User: The target is a DUF4160 domain-containing protein from Cytophagales.

Target sequence: MFSSFDGIRIYIYPRDHNPPHFHVYYAEYEALIDIRTLEIIAGNLPGKQAKRVQKWAILLQDELLNEFIRLQQP

Starting antibody Fv, with heavy (HC) and light (LC) chains each numbered sequentially: VH: EVQLVESGAEVVKPGASVKMSCKASGYTFTDYVMHWIKQTPGQGLEWIGAINPEFDITSYTQKFKVKATLTSDKSSSTAYMQLSSLTSEDSAVYFCARSEVLRRGALDYWGQGTSVTVSS VL: DIVMTQSPASLTVSLGQRATISCRASKSVNDGYDNYLHWYQQRPGQPPKLLIYLASNLESGVPARFNGSGSGTDFTLNIHPVEEEDAATYYCQHSLGGKLTFGSGTKLEIK

Folding the sequences together gives this model.
Amino acid sequence: MFSSFDGIRIYIYPRDHNPPHFHVYYAEYEALIDIRTLEIIAGNLPGKQAKRVQKWAILLQDELLNEFIRLQQP
Amino acid sequence: EVQLVESGAEVVKPGASVKMSCKASGYTFTDYVMHWIKQTPGQGLEWIGAINPEFDITSYTQKFKVKATLTSDKSSSTAYMQLSSLTSEDSAVYFCARSEVLRRGALDYWGQGTSVTVSS
Amino acid sequence: DIVMTQSPASLTVSLGQRATISCRASKSVNDGYDNYLHWYQQRPGQPPKLLIYLASNLESGVPARFNGSGSGTDFTLNIHPVEEEDAATYYCQHSLGGKLTFGSGTKLEIK
């Protein structure tokens, strides 16, 4: 788990596909968010939680990208 | 009305530290990212870094990671920047400026600037 | 990191004419959706003021004679017609990836 806040859980997985993204879990919802654009690229989230994730991620894009790249290495 | 009011001018000796403030009013402090920008005569504008007060998350340009420390106080809607180990190269005007997440780093309101003079 | 190059460094324009200021990024500042490029005006003794955000959107309260255009790596700020109050230094700035870099600035003088 990369981070959690307000019932939102953020995961970055090894051996995952491009483009670089992170997984967001909230209650029964799951979404994939593009690290560069901070837009949902698969799944869905309630609008409030999607905005909250964007606010959380806006200063963390380099850290998220570095962790994604690190986890794709053997 | 949105206002960013910065602390007053500082004259300090080399090797000292200075801590300046940026008090925000007229908006919800935790909804915006606060940025700090250095302006020197003839060298233009340099982004130092930013703080997201909602999450207490900071980001810095590599040049300033050791020089600057950004903090905030949500209860007073005030952002702070401390500069350490001052040299004459740190003499500048320092601005705070805010950005909205949807505007992706456009700085829509700026403070009036804090002048720092490092005397030799 | 992305380097922002402005040209010209200074220009002098007659009242009522067109001023054209260029900004070039060393890498694209487009993420596939938006161009993360913004323009500011700074009058002497004042903080910068936002004019244009995301390449072409006019900030509220900014006169329509300011116009931003371009995409990717090449961007332009046009001022037409130029008025006396436009004498200032203009900066471009990118914000791609949550990192901000300013151009070197362009000083506009009115003759």

Advisor: All structures and binding changes here are computational predictions, not experimental observations.

User: What do HC Asn52→Thr and LC Asp31→Glu do?

Advisor: HC Asn52 hydrogen-bonds to the target's Lys55 backbone and touches its Leu59, while LC Asp31 meets target Thr37. The pair is predicted to boost binding and is carried forward. Threonine keeps only the Leu59 contact, glutamate reaches target Arg36, and LC Tyr33 loses Thr37. These contacts do not readily explain the gain.

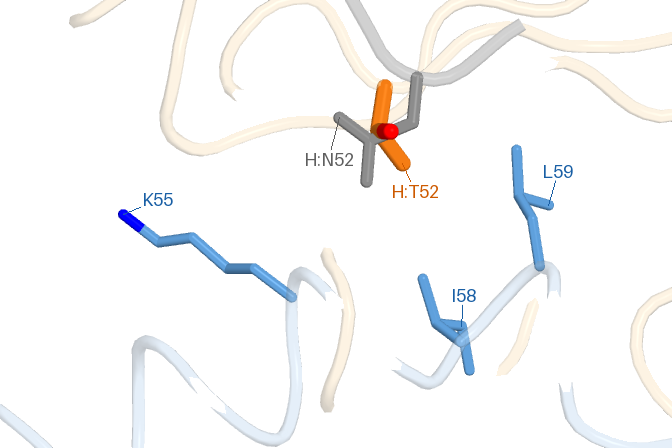
HC Asn52→Thr, with the old side chain gray, the new one orange, and target Lys55, Ile58 and Leu59 blue. These views use one predicted model apiece and draw its polar contacts as dashes; the text goes by what most predictions agree on, which may be fewer bonds.

User: What about HC Asp31→Gln, HC Ser59→Gly and LC Gly98→Asn?

Advisor: HC Asp31 forms a salt bridge with target Lys55, HC Ser59 rests against target Leu59, and LC Gly98 grazes target Ile58, Leu59 and Gln61. The calculation disfavors this variant. Asparagine settles against Ile58, but the salt bridge becomes a hydrogen bond, and Leu59 loses packing from HC positions 33 and 59. Either loss could contribute.

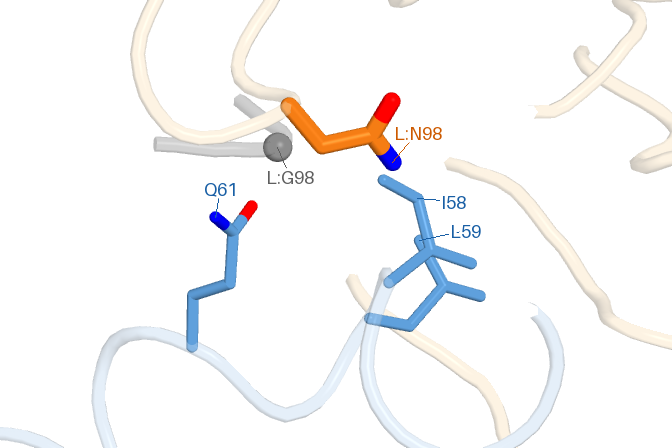
LC Gly98→Asn beside target Ile58, Leu59 and Gln61.

User: And HC Thr52→Arg?

Advisor: This threonine touches target Leu59. Arginine is predicted to diminish binding sharply. No reliable pose emerges, though a long, charged side chain may simply not fit here.

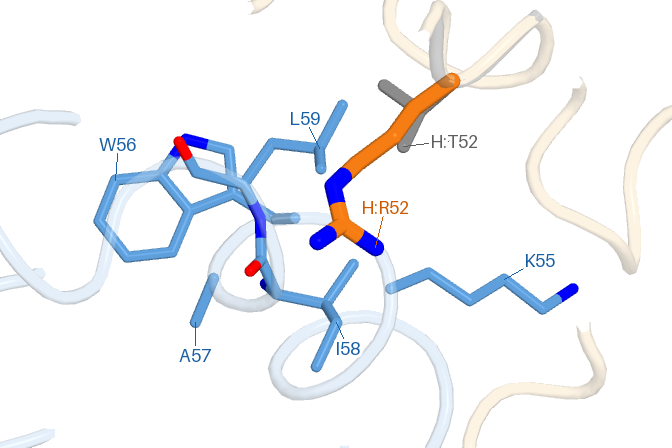
HC Thr52→Arg, overlaid on the earlier pose, with target Lys55 through Leu59.

User: How do HC Phe55→Met, HC Leu102→Ile and LC Glu31→Ser fare?

Advisor: HC Phe55, in CDR-H2, nestles against target Phe5, Arg52, Lys55 and Trp56. HC Leu102 brushes target Gln54, and LC Glu31 meets target Arg36. The combination is strongly disfavored by the calculation. Methionine retains only Phe5 and Trp56, the other replacements make little contact, and HC Val101 loses target Ile58. The missing ring is a plausible cause, but is not isolated here.

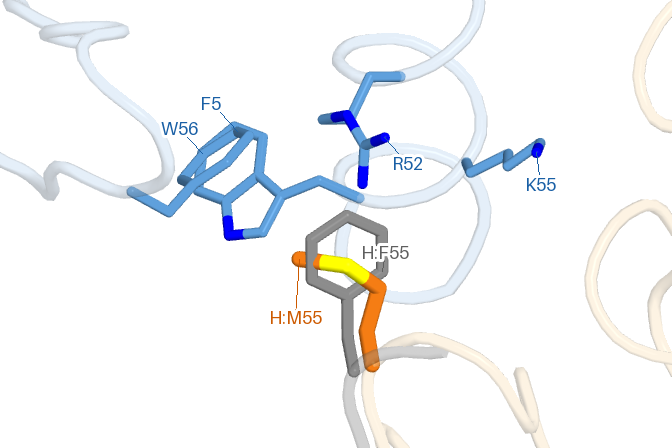
HC Phe55→Met among target Phe5, Arg52, Lys55 and Trp56.

User: What happens with HC Asp31→Arg and HC Ser59→Ala?

Advisor: The aspartate pairs with target Lys55, and the serine contacts target Leu59. These mutations are predicted to diminish binding greatly. Alanine preserves its contact, whereas arginine hardly reaches Lys55, suggesting that the cost lies in replacing a salt bridge with like charges.

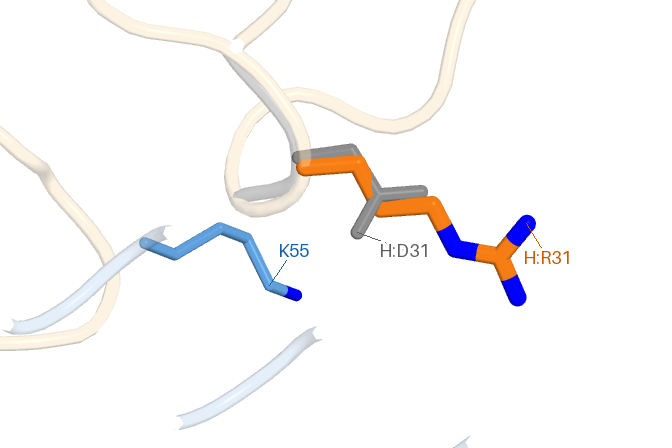
HC Asp31→Arg near target Lys55.

User: What about HC Ser59→Trp?

Advisor: The serine lies against target Leu59. The calculation strongly disfavors tryptophan. It reaches target Leu60 and hydrogen-bonds to target Glu63, but the pose shifts: HC Ala50 loses Leu59, and HC Val101 loses target Gln54 and Lys55. The bulky ring probably makes its contacts at the expense of the existing fit.

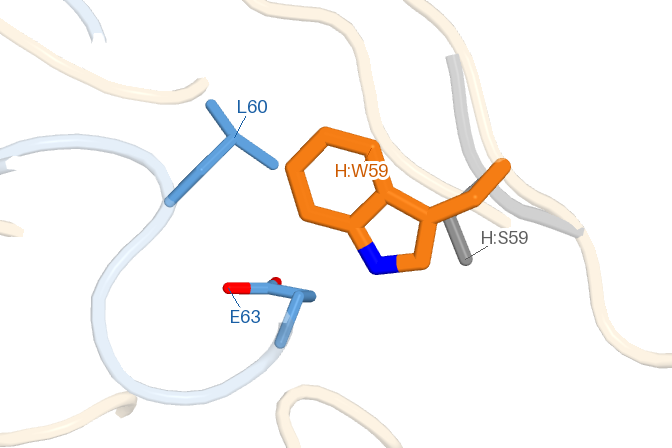
HC Ser59→Trp with target Leu60 and Glu63, the old binder overlaid on the new pose.

User: And HC Glu54→Val?

Advisor: The glutamate forms salt bridges with target Arg52 and Lys55. Valine is predicted to diminish binding substantially. The pose is too uncertain to read, but a nonpolar side chain cannot pair with those charges, which likely matters.

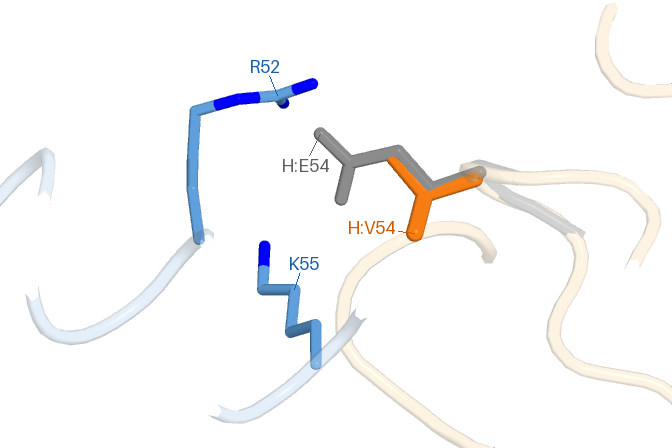
HC Glu54→Val, overlaid on the earlier pose, with target Arg52 and Lys55.

User: What does HC Ile57→Val do?

Advisor: The isoleucine contacts target Trp56 and Leu60. Predicted binding is essentially unchanged, and the best design so far keeps isoleucine. Valine holds only Leu60, so the contact with Trp56 from this position seems dispensable.

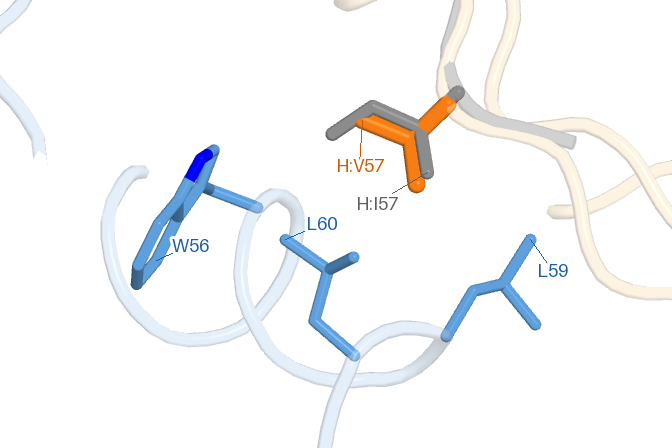
HC Ile57→Val beside target Trp56, Leu59 and Leu60.

User: How about HC Phe55→Thr with HC Ser59→Gln?

Advisor: The phenylalanine covers the patch around target Phe5 and Trp56, and the serine meets target Leu59. This variant is heavily disfavored by the calculation. Glutamine adds hydrogen bonds to the target's Leu59 backbone and Glu63, and HC Asp31 gains a salt bridge with target Lys51. Threonine, however, only skims target Arg52 and Trp56, and the polar gains apparently cannot replace the ring's packing.

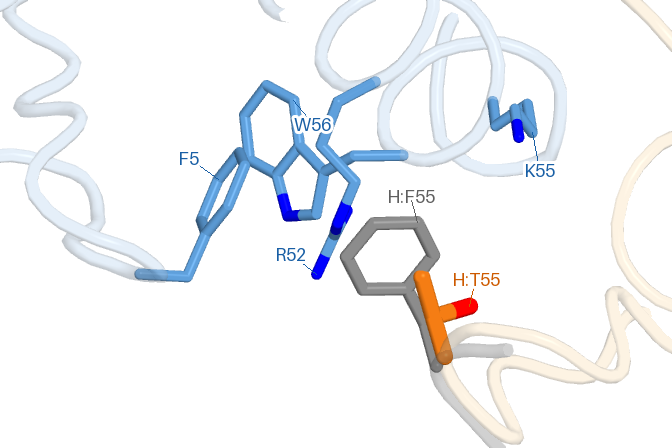
HC Phe55→Thr among target Phe5, Arg52, Lys55 and Trp56.

User: And HC Phe55→Ser with HC Leu102→Ser?

Advisor: The ring covers that same patch, while the leucine grazes target Gln54. The pair is predicted to diminish binding. HC Ser55 scarcely reaches target Arg52, and HC Ser102 finds no lasting partner. HC Glu54 gains packing against target Arg52 and Lys55, which might soften the loss of the ring.

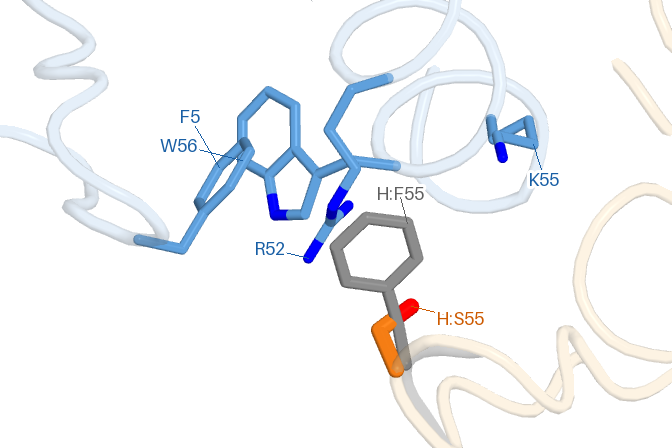
HC Phe55→Ser with target Phe5, Arg52, Lys55 and Trp56.

User: What comes of HC Phe55→Pro, HC Arg104→Pro and LC Tyr36→Phe?

Advisor: HC Phe55 sits on its aromatic patch, HC Arg104 hydrogen-bonds to the target's Thr37 backbone, and LC Tyr36 brushes target Arg36. The calculation strongly disfavors the set. HC Pro55 keeps only target Lys55 and Trp56, HC Pro104 trades the hydrogen bond for contact with target Ile58, and LC Phe36 still brushes Arg36. HC Glu54 also loses its Lys55 salt bridge. Besides removing contacts, the prolines may distort their loops.

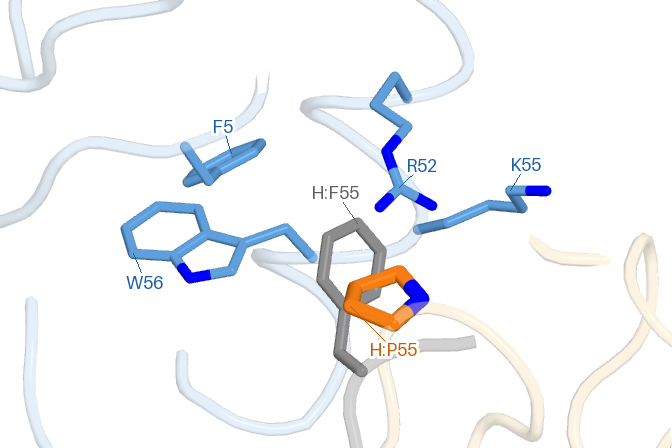
HC Phe55→Pro beside target Phe5, Arg52, Lys55 and Trp56.

User: What about HC Leu102→Asp?

Advisor: This CDR-H3 leucine makes only glancing contact with target Gln54. Aspartate is favored by the calculation and joins the best design so far. It forms a salt bridge with target Lys51, which probably outweighs the contact HC Val101 loses with target Ile58.

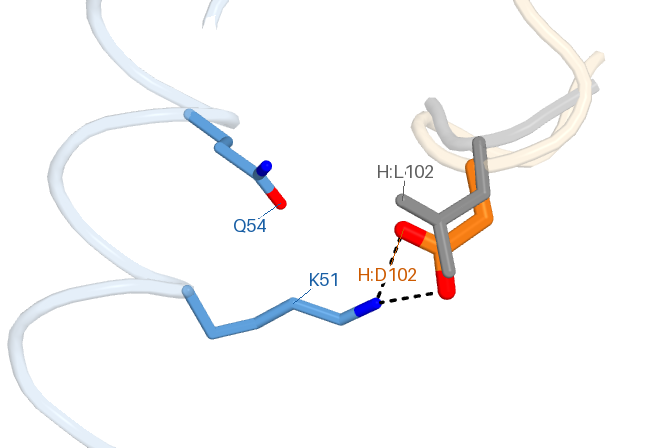
HC Leu102→Asp near target Lys51 and Gln54.

User: And HC Phe55→Leu?

Advisor: The ring touches target Phe5, Arg52, Lys55 and Trp56. Leucine is predicted to diminish binding sharply. Only the Trp56 contact survives. This lone mutation suggests that hydrophobicity is not enough, and that a broad, flat ring is needed to span the patch.

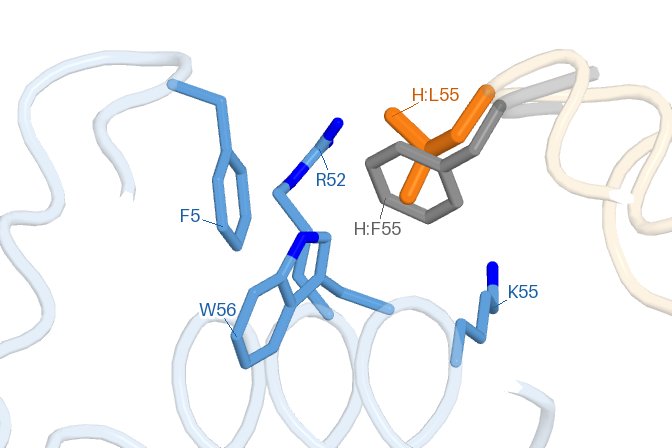
HC Phe55→Leu among target Phe5, Arg52, Lys55 and Trp56.

User: How do HC Val33→Thr and HC Ala50→Val fare?

Advisor: Both original residues lie against target Leu59. The variant is strongly disfavored by the calculation. Valine keeps that contact, but threonine merely grazes target Ile58. Although HC Ile57 gains Leu59, HC Ser59 loses it, HC Phe55 loses target Arg52, and LC Gly98 loses a hydrogen bond to target Gln61. Added polarity or bulk may unsettle this snug cluster.

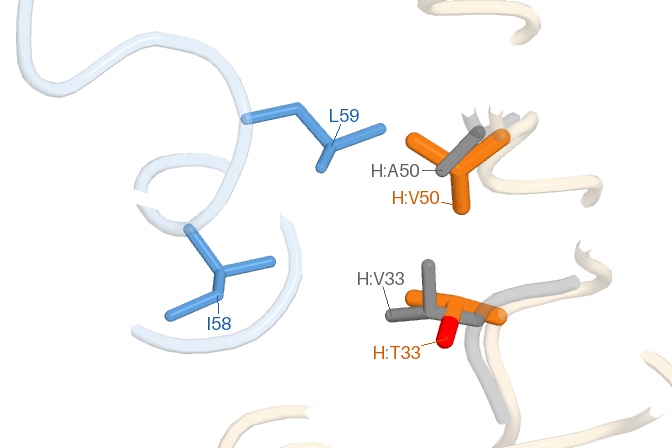
HC Val33→Thr and HC Ala50→Val with target Ile58 and Leu59.

User: What about HC Ile51→Asn, HC Arg104→Leu and LC Glu31→Leu?

Advisor: HC Ile51 skims target Leu59, HC Arg104 bonds to the target's Thr37 backbone, and LC Glu31 meets target Arg36. Together the mutations are predicted to diminish binding greatly. Asparagine still skims Leu59, LC Leu31 touches Arg36 and Thr37, and HC Leu104 has no stable partner. The lost hydrogen bond may contribute, as may altered support for CDR-H2.

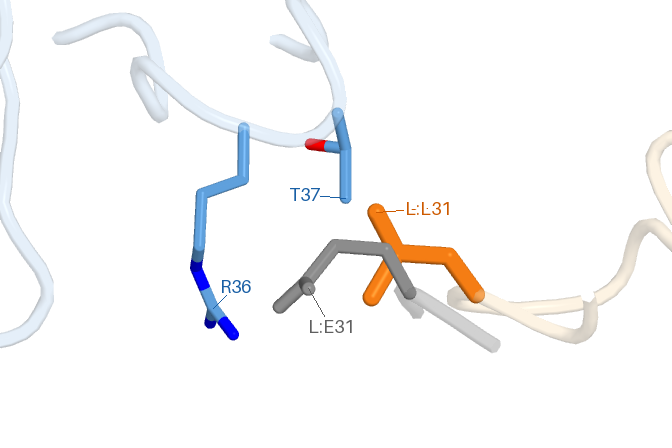
LC Glu31→Leu beside target Arg36 and Thr37.

User: And HC Val33→Ile, LC Tyr33→Arg and LC Gly97→Met?

Advisor: HC Val33 touches target Leu59, LC Tyr33 has no lasting contact, and LC Gly97 grazes target Gln61 and Asp62. This variant is predicted to boost binding, and all three mutations are kept. Isoleucine adds target Ile58, while methionine spreads across target Arg36, Gln61, Asp62 and Leu65. LC Arg33 finds no steady partner, but HC Arg104 regains a salt bridge with target Glu39. Fuller packing is the likely benefit, though no single mutation can be credited.

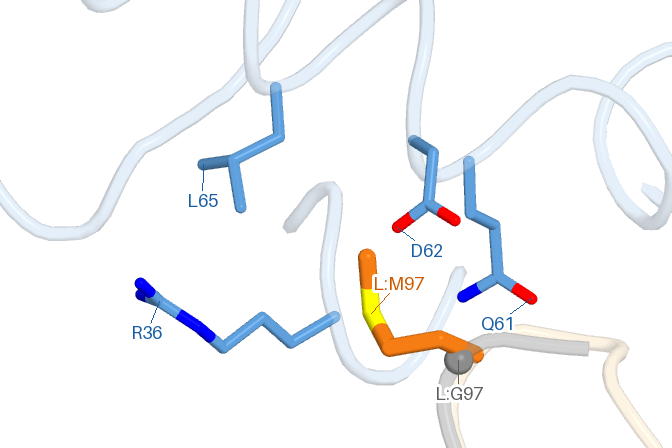
LC Gly97→Met among target Arg36, Gln61, Asp62 and Leu65.

User: What do HC Ala50→Thr and HC Phe55→Trp do?

Advisor: The alanine meets target Leu59, and the phenylalanine covers the patch around target Trp56. The calculation heavily disfavors the pair. Both replacements are larger, so crowding is possible, but there is no dependable pose to confirm it.

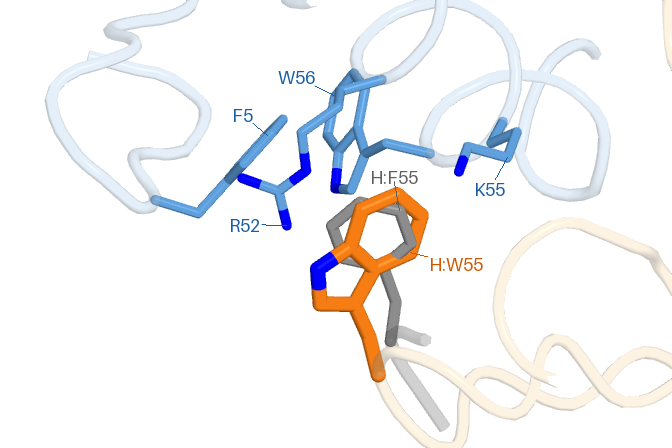
HC Phe55→Trp, overlaid on the earlier pose, with target Phe5, Arg52, Lys55 and Trp56.

User: Which design is best overall?

Advisor: It combines HC Val33→Ile, Asn52→Thr and Leu102→Asp with LC Asp31→Glu, Tyr33→Arg and Gly97→Met. The calculation strongly favors it over the start and models its interface with confidence.

Its sequence: VH: EVQLVESGAEVVKPGASVKMSCKASGYTFTDYIMHWIKQTPGQGLEWIGAITPEFDITSYTQKFKVKATLTSDKSSSTAYMQLSSLTSEDSAVYFCARSEVDRRGALDYWGQGTSVTVSS VL: DIVMTQSPASLTVSLGQRATISCRASKSVNEGRDNYLHWYQQRPGQPPKLLIYLASNLESGVPARFNGSGSGTDFTLNIHPVEEEDAATYYCQHSLMGKLTFGSGTKLEIK

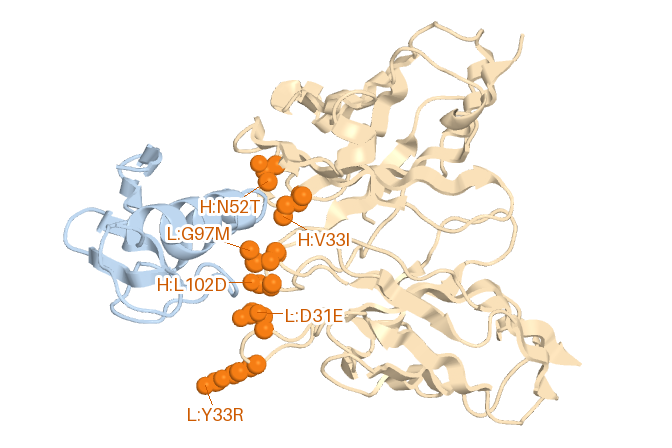
The final complex, with the target pale blue, the binder pale orange, and side chains that differ from the start as orange spheres.

User: What does this target want from a binder?

Advisor: The predictions favor close packing on the target's helical stretch, bordered by complementary charges. Phenylalanine at HC 55 is central, as every variant replacing it is disfavored. Acidic residues at HC 31, 54 and 102 suit the basic cluster of target Lys51, Arg52 and Lys55. Around target Leu59, the favored arrangement is hydrophobic HC Ile33 with compact HC Ala50, Thr52 and Ser59, while HC 57 accepts isoleucine or valine.

Elsewhere, the best design uses LC Met97 for broad packing, LC Gly98 for a backbone hydrogen bond to target Gln61, and HC Arg104 and LC Lys99 to pair with target Glu39 and Asp62, although no variant isolates these roles. The predictions argue against removing the acidic partners, putting bulky side chains at HC 52 or 59, or trading the phenyl ring's packing for extra hydrogen bonds.